# Fitting an antibody to a helical face of a WXG protein

A helical surface that mixes charged side chains, small hydroxyl groups and exposed hydrophobic patches poses a chemical problem: a binder must cover the greasy parts without stranding polar groups away from water. Here that surface belonged to a WXG superfamily protein from Pseudogracilibacillus auburnensis, and the binder was an antibody Fv. Binding was never measured; all structures and outcomes were computed predictions.

Target sequence: MSIRMILPEVNKQTSSVEQMCYSYISSMELIKESINAFIIETGLKGKTYDSAKAYFAKTYIPLADGIILLSEAMIESHRQFL

Starting Fv: VH: QVQLQESGPGLVKPSETLSLTCTVSGGFIPDYDSYVGWIRQPPGKGLEWIGSISNSGSTLYNPSLKSRVTISVDTSKNQFSLKMNSMTAADTAVYYCARAIVHKFRLLPGVIIIMLDYWGQGTLVTVSS VL: QSALTQPPSVSGAPGQRVAISCTGSSANIGGSLPVHWYQQLPRTAPKLLIYGNSNRFSGVPDRFSGSQSGTSASLVITGLQPEDEADYFCQSWDSSLGAAVFGTGTKVTVL

The two are predicted to dock like this:
Amino acid sequence: MSIRMILPEVNKQTSSVEQMCYSYISSMELIKESINAFIIETGLKGKTYDSAKAYFAKTYIPLADGIILLSEAMIESHRQFL
Amino acid sequence: QVQLQESGPGLVKPSETLSLTCTVSGGFIPDYDSYVGWIRQPPGKGLEWIGSISNSGSTLYNPSLKSRVTISVDTSKNQFSLKMNSMTAADTAVYYCARAIVHKFRLLPGVIIIMLDYWGQGTLVTVSS
Amino acid sequence: QSALTQPPSVSGAPGQRVAISCTGSSANIGGSLPVHWYQQLPRTAPKLLIYGNSNRFSGVPDRFSGSQSGTSASLVITGLQPEDEADYFCQSWDSSLGAAVFGTGTKVTVL
Repeated sequence: MSIRMILPEVNKQTSSVEQMCYSYISSMELIKESINAFIIETGLKGKTYDSAKAYFAKTYIPLADGIILLSEAMIESHRQFL
Repeated sequence: QVQLQESGPGLVKPSETLSLTCTVSGGFIPDYDSYVGWIRQPPGKGLEWIGSISNSGSTLYNPSLKSRVTISVDTSKNQFSLKMNSMTAADTAVYYCARAIVHKFRLLPGVIIIMLDYWGQGTLVTVSS
Repeated sequence: QSALTQPPSVSGAPGQRVAISCTGSSANIGGSLPVHWYQQLPRTAPKLLIYGNSNRFSGVPDRFSGSQSGTSASLVITGLQPEDEADYFCQSWDSSLGAAVFGTGTKVTVL
């Protein structure tokens, strides 16, 4: 199989990946802000986050940060490749 | 939910300094680095981002305005301030504060995401003699 | 010149589809930087409508959709309603200017 230069299709696919990554970062940052507002405003008082607050803080905030980190790395990798 | 309210004088003389305060209630998190942005809109015209500041004091300024703008925060009062020097008739506008969702890239310098999800009602500032 | 250009106005009858373009450059939309859309009803503050190119903000009906391609973005309203009559602004980051930039704005008129 001969190697073919498909640079236009690679660039188009790379652009779509960056767009999707930016969309993920935007969504995750907005979701994190909403979760943090919930953690503060529920009026749950106590010495621990052993309620829904603790669950969201220990599960969804780190998951959102992981998606953001991965998305940043993908954007950086694609920009260096170009 | 998050509410923002602008306050300050509605009339400013040419060459003087505008001073506005944004009071934020609901939804602000002391240990989370949340941002407030300042945006203006001349009557019947488009929107211009002035700058943003986080509750830890980190600032972003529109370079076209930076030389005469200072944005500050008083976290004990959840108040954000805008000062703009050397006002002219061209600065007549409705001034908004808004909560800003900001993402700064570590490895892409100069690349930032800013989204403005909750806005104050705005305050009209007129610059005239 | 504005970094993001929009048509001054578009119009449609109730139930029709309208599209609003937002044209930028390689320093903003063309660099894959995300586009956000704001709706400004008469004599009110703007409201976030679409963020990250295509995500609807909370409470926004699914007749609003956004997309991005090349140096341009588009906001589409299907099933146009009288309450959709407003000004619409796109917004992105411009890496050359080092600033958030708003589009010139589009007035949507419902006939």

Numbering runs sequentially along each chain, not by an antibody scheme. Binder residues are marked heavy or light. Each step was compared with the template, the best design so far, and its substitutions were carried forward only where stated.

## The middle of the helical face

Step 1, light Y to D at position 51, was predicted to weaken binding. The tyrosine had rested against target S26, S27 and L30, whereas the variant could not be placed reliably. A short, charged side chain probably made a poor replacement for a ring covering leucine.

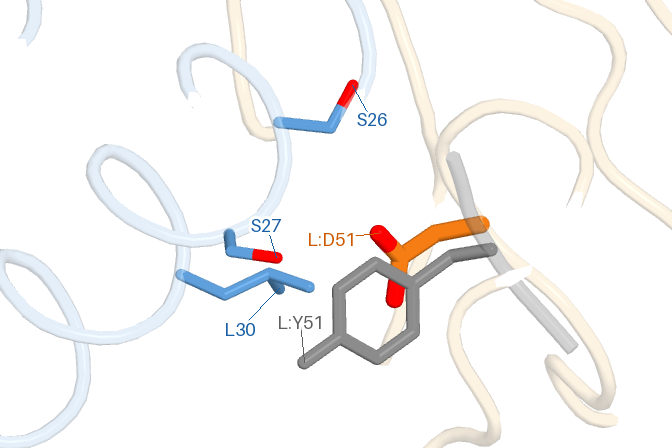
Light Y to D at position 51, with the old side chain gray, the new one orange, and target S26, S27 and L30 blue. Here and below, any dashes link polar atoms that lie close in one sampled model; only those that persist from model to model count as bonds in the text.

Step 2 paired heavy V to T at position 102 with heavy M to Y at position 115. The pair was predicted to strengthen binding and entered the template. Heavy T102, like the valine, only grazed target E29. Heavy Y115 still lay against target S26 but added a hydrogen bond to its backbone, while heavy Y32 gained contact with target K32 and heavy I101 with target L30. The tyrosine hydroxyl offered a plausible explanation, although neither substitution was tested alone.

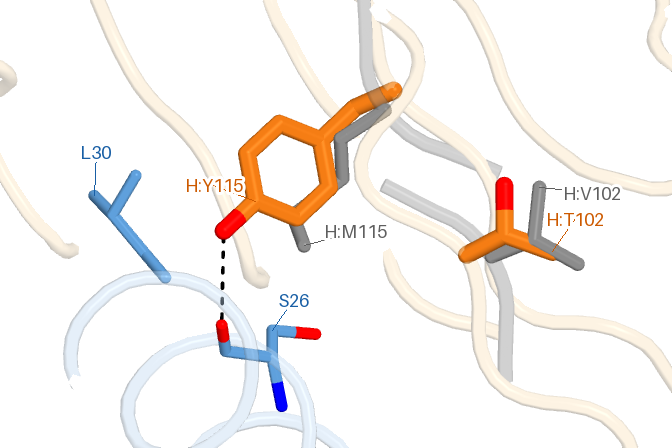
Heavy M to Y at position 115 and V to T at position 102, with target S26 and L30.

In step 3, heavy R to A at position 99, heavy H to K at position 103 and light Y to E at position 51 were together predicted to weaken binding greatly. In the template, heavy R99 formed a salt bridge with target E33, and heavy H103 hydrogen-bonded to target E29 and E72. The variant had no dependable bound arrangement. Changing these glutamate partners, or again replacing light Y51 with an acid, could have been responsible.

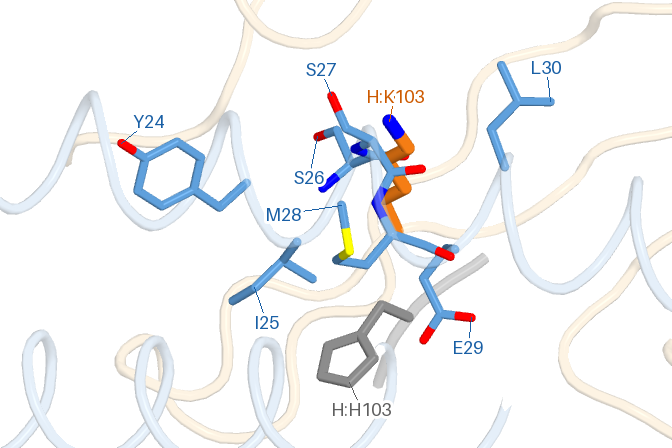
Heavy H to K at position 103, overlaid on the template's pose beside target Y24 through L30.

Predicted binding hardly moved in step 4, which combined heavy P to A at position 30, heavy I to L at position 113 and light H to N at position 36. Heavy L113 covered target Y22 and I25 as isoleucine had, suggesting that a similar hydrocarbon sufficed. The other two positions made glancing contacts at most, and heavy V111 slipped off target Y22.

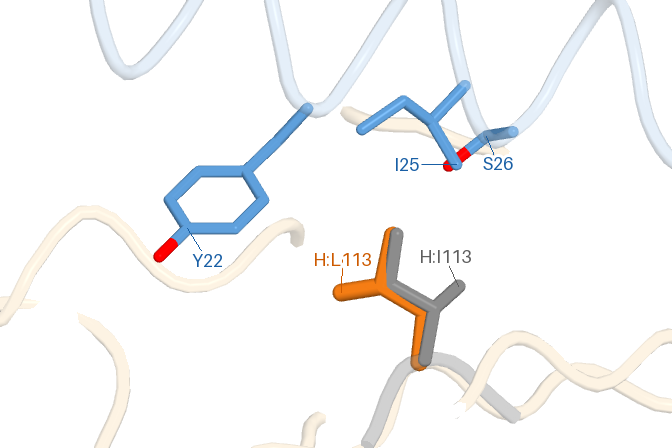
Heavy I to L at position 113, with target Y22, I25 and S26.

Step 5 brought heavy F to L at position 28, light Y to V at position 51 and light G to E at position 52, and was predicted to weaken binding sharply. Heavy F28 had only brushed target I40, but light Y51 had covered target S26, S27 and L30, and the light G52 backbone had hydrogen-bonded to target S23. No reliable complex emerged, so lost ring packing and crowding at the former glycine remained conjectures.

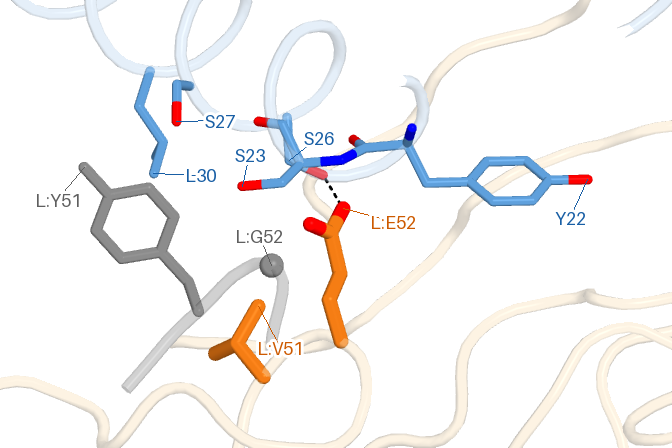
Light Y to V at position 51 and G to E at position 52, with target S23, S26, S27 and L30.

## The CDR1 loops on either flank

Light S to F at position 32, step 6, was predicted to weaken binding. Serine had touched target E18 and Y22, and phenylalanine reached S15 and Q19 as well. The wider footprint did not help, perhaps because the ring screened polar groups from water without offering hydrogen bonds.

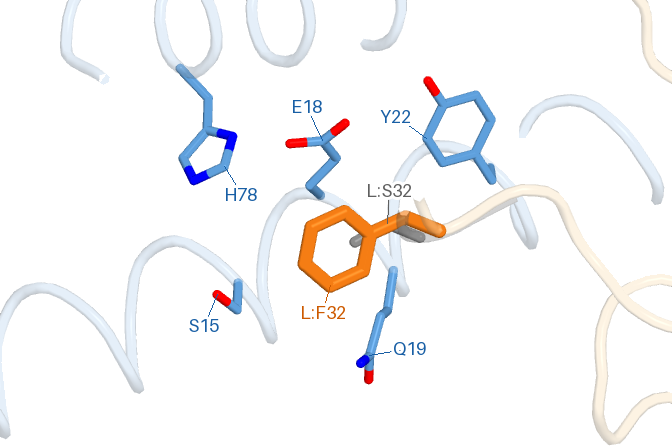
Light S to F at position 32, with target S15, E18, Q19 and Y22.

Step 7, heavy S to H at position 34, left predicted binding about the same. Both residues hydrogen-bonded to target E33, so histidine apparently filled the same role. New contacts from heavy L108 to target E76 and light S32 to target S15 brought no evident benefit.

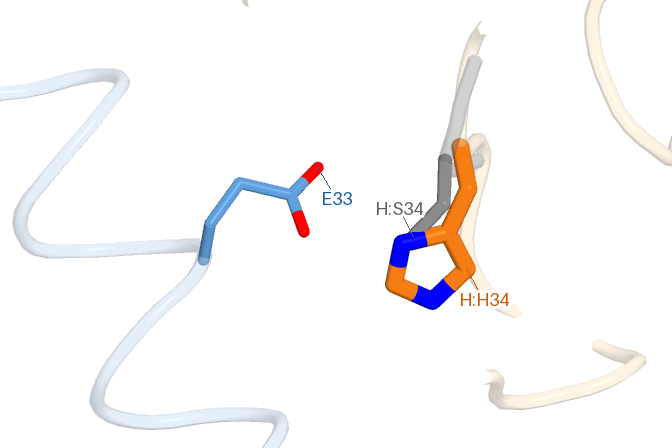
Heavy S to H at position 34, with target E33.

Step 8 combined heavy I to L at position 29, heavy S to N at position 34 and light S to Q at position 32, and binding was predicted to weaken. Heavy L29 stayed against target N36 and I40, but heavy N34 lost the hydrogen bond to target E33. That loss, or the added bulk of light Q32, may have outweighed new hydrogen bonds from light Q32 to target S15 and from the heavy Q1 backbone to target E41.

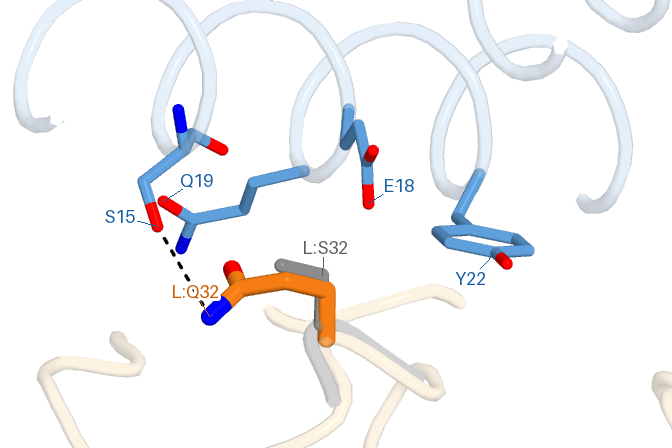
Light S to Q at position 32, with target S15, E18, Q19 and Y22.

## Target Y22 and the outlying contacts

Heavy L to F at position 107, heavy I to T at position 113 and light L to I at position 33 made up step 9, which was predicted to weaken binding severely. Heavy F107 extended the leucine's contact with target E76 to E72 and A73. However, heavy T113 let go of target Y22 and I25, and light I33 also left Y22. Uncovering this hydrophobic patch was the likeliest cost.

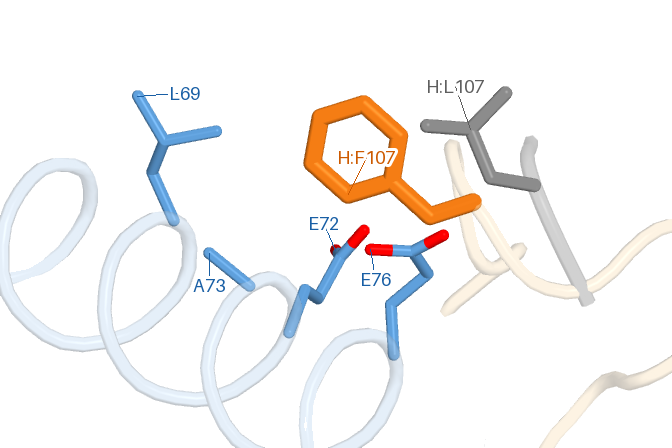
Heavy L to F at position 107, with target L69, E72, A73 and E76.

Step 10, heavy G to S at position 26 with light L to N at position 33, was predicted to weaken binding. Heavy S26 gained contact with target I40, but light N33, heavy V111 and heavy I113 all came away from target Y22, and light G52 lost its bond to target S23. Light L33 may therefore have supported a whole cluster around the ring.

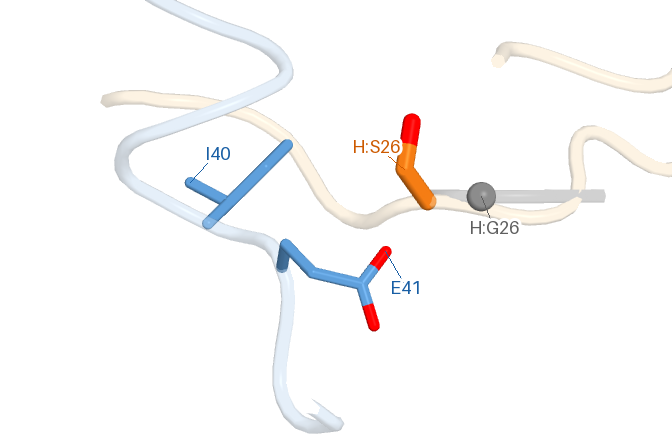
Heavy G to S at position 26, with target I40 and E41.

## The polar rim

In step 11, heavy I to D at position 29 was predicted to strengthen binding, and it joined the template. Isoleucine had touched target N36 and I40, while aspartate kept only I40. Elsewhere, heavy H103 settled against target E72 and heavy L108 against target E76. Attraction to nearby target K53 may have helped, though no salt bridge was evident at this step.

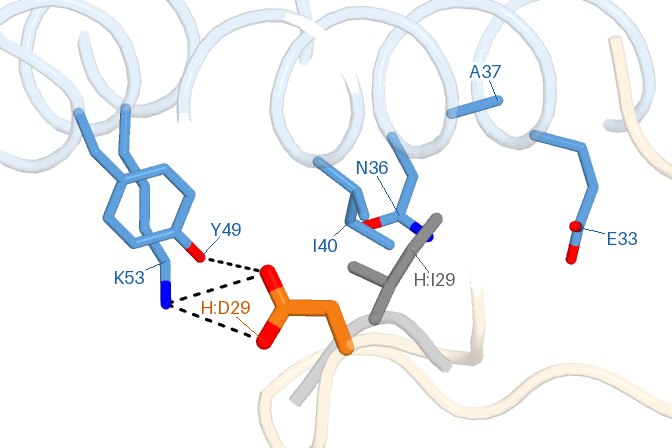
Heavy I to D at position 29, with target N36, I40 and K53.

With light N to F at position 53, step 12, predicted binding was essentially unchanged. Asparagine had skimmed target Q19, whereas the ring lay across Q19, Y22 and S23. Light Q68 lost its hydrogen bond to target Q19, possibly cancelling the gain.

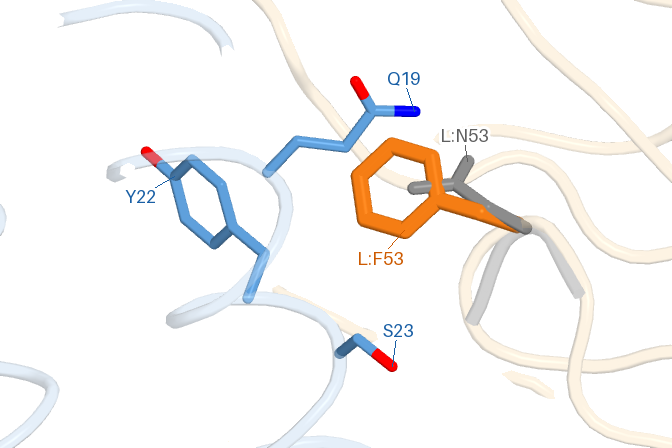
Light N to F at position 53, with target Q19, Y22 and S23.

Step 13, light S to V at position 32, was predicted to weaken binding. Valine kept contact with target E18 and Y22 and added Q19, but lost the serine's hydrogen bond to S15. Light L33 also left target Y22, and heavy L108 left target I75. As with phenylalanine, a larger nonpolar group seemed ill suited here.

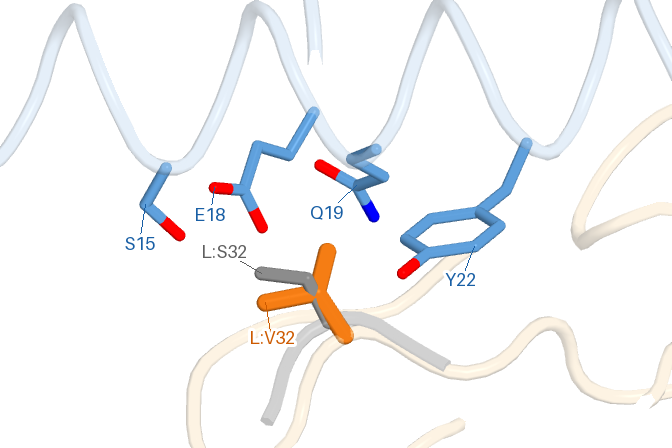
Light S to V at position 32, with target S15, E18, Q19 and Y22.

Heavy Y to F at position 32 made little predicted difference in step 14. The ring remained against target K32, E33 and N36 without the hydrogen bond to the E33 backbone, suggesting that this hydroxyl was dispensable.

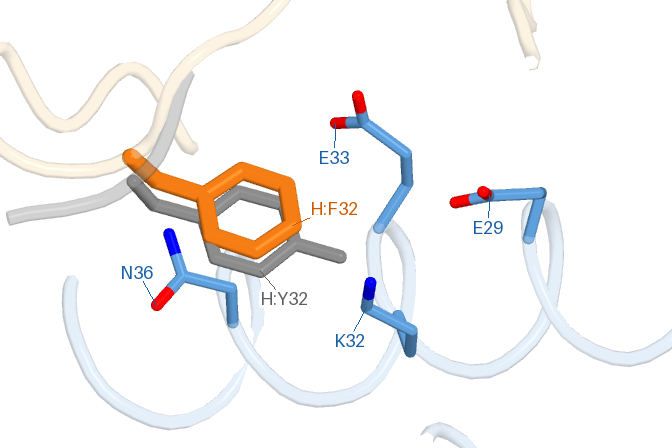
Heavy Y to F at position 32, with target K32, E33 and N36.

Step 15 combined heavy Y to S at position 35, light G to D at position 31 and light N to F at position 53. The set was predicted to strengthen binding and was kept. Light D31 retained the backbone hydrogen bond to target R79 and added a salt bridge to it. Light F53 repeated the trade seen in step 12, and heavy position 35 had no lasting target contact before or after. Since light F53 alone had been neutral, the salt bridge was a plausible but unisolated cause.

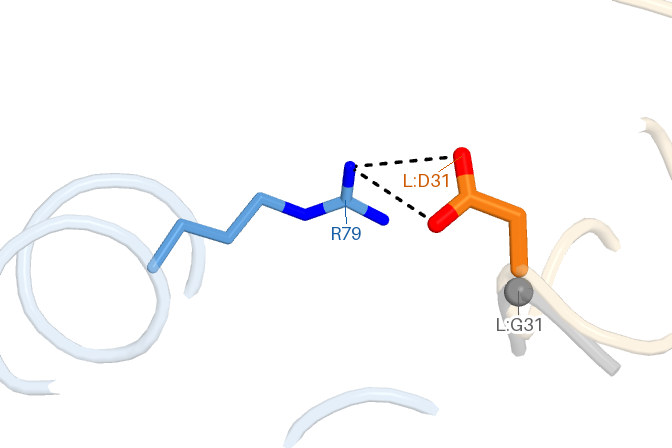
Light G to D at position 31, with target R79.

## The whole interface

The best design carried the substitutions from steps 2, 11 and 15 and was predicted to bind far better than the starting Fv. Its interface, modelled with moderate confidence, also included a salt bridge between heavy D29 and target K53.

Final Fv: VH: QVQLQESGPGLVKPSETLSLTCTVSGGFDPDYDSSVGWIRQPPGKGLEWIGSISNSGSTLYNPSLKSRVTISVDTSKNQFSLKMNSMTAADTAVYYCARAITHKFRLLPGVIIIYLDYWGQGTLVTVSS VL: QSALTQPPSVSGAPGQRVAISCTGSSANIGDSLPVHWYQQLPRTAPKLLIYGFSNRFSGVPDRFSGSQSGTSASLVITGLQPEDEADYFCQSWDSSLGAAVFGTGTKVTVL

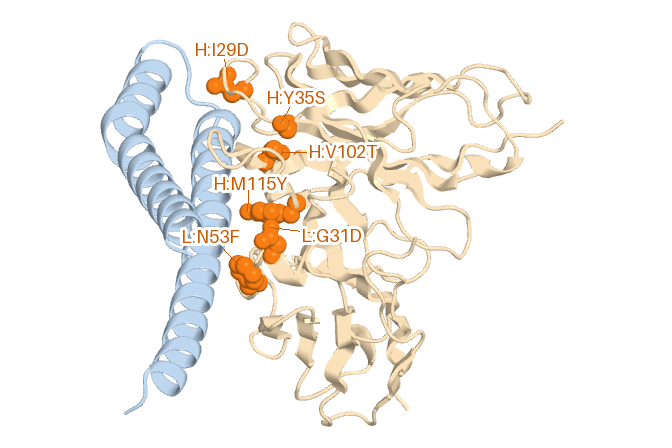
The final complex, with the target pale blue, the binder pale orange and side chains that differ from the start as orange spheres.

The predictions favored hydrophobic cover for target Y22 and I25, supplied by light L33, heavy F105 and isoleucine or leucine at heavy position 113. Near target S26 they favored the aromatic rings of light Y51 and heavy Y115. Around this core, the preferred designs matched target charges: heavy R99, heavy H103 and a hydrogen-bond donor at heavy position 34 met the glutamates, while heavy D29 and light D31 met target K53 and R79.

The predictions argued against replacing light Y51 with an acid or enlarging light S32. Less directly, through combined substitutions, they disfavored disturbing light G52, the glutamate partners or the cluster around target Y22. Extra contact alone was no guide to stronger predicted binding.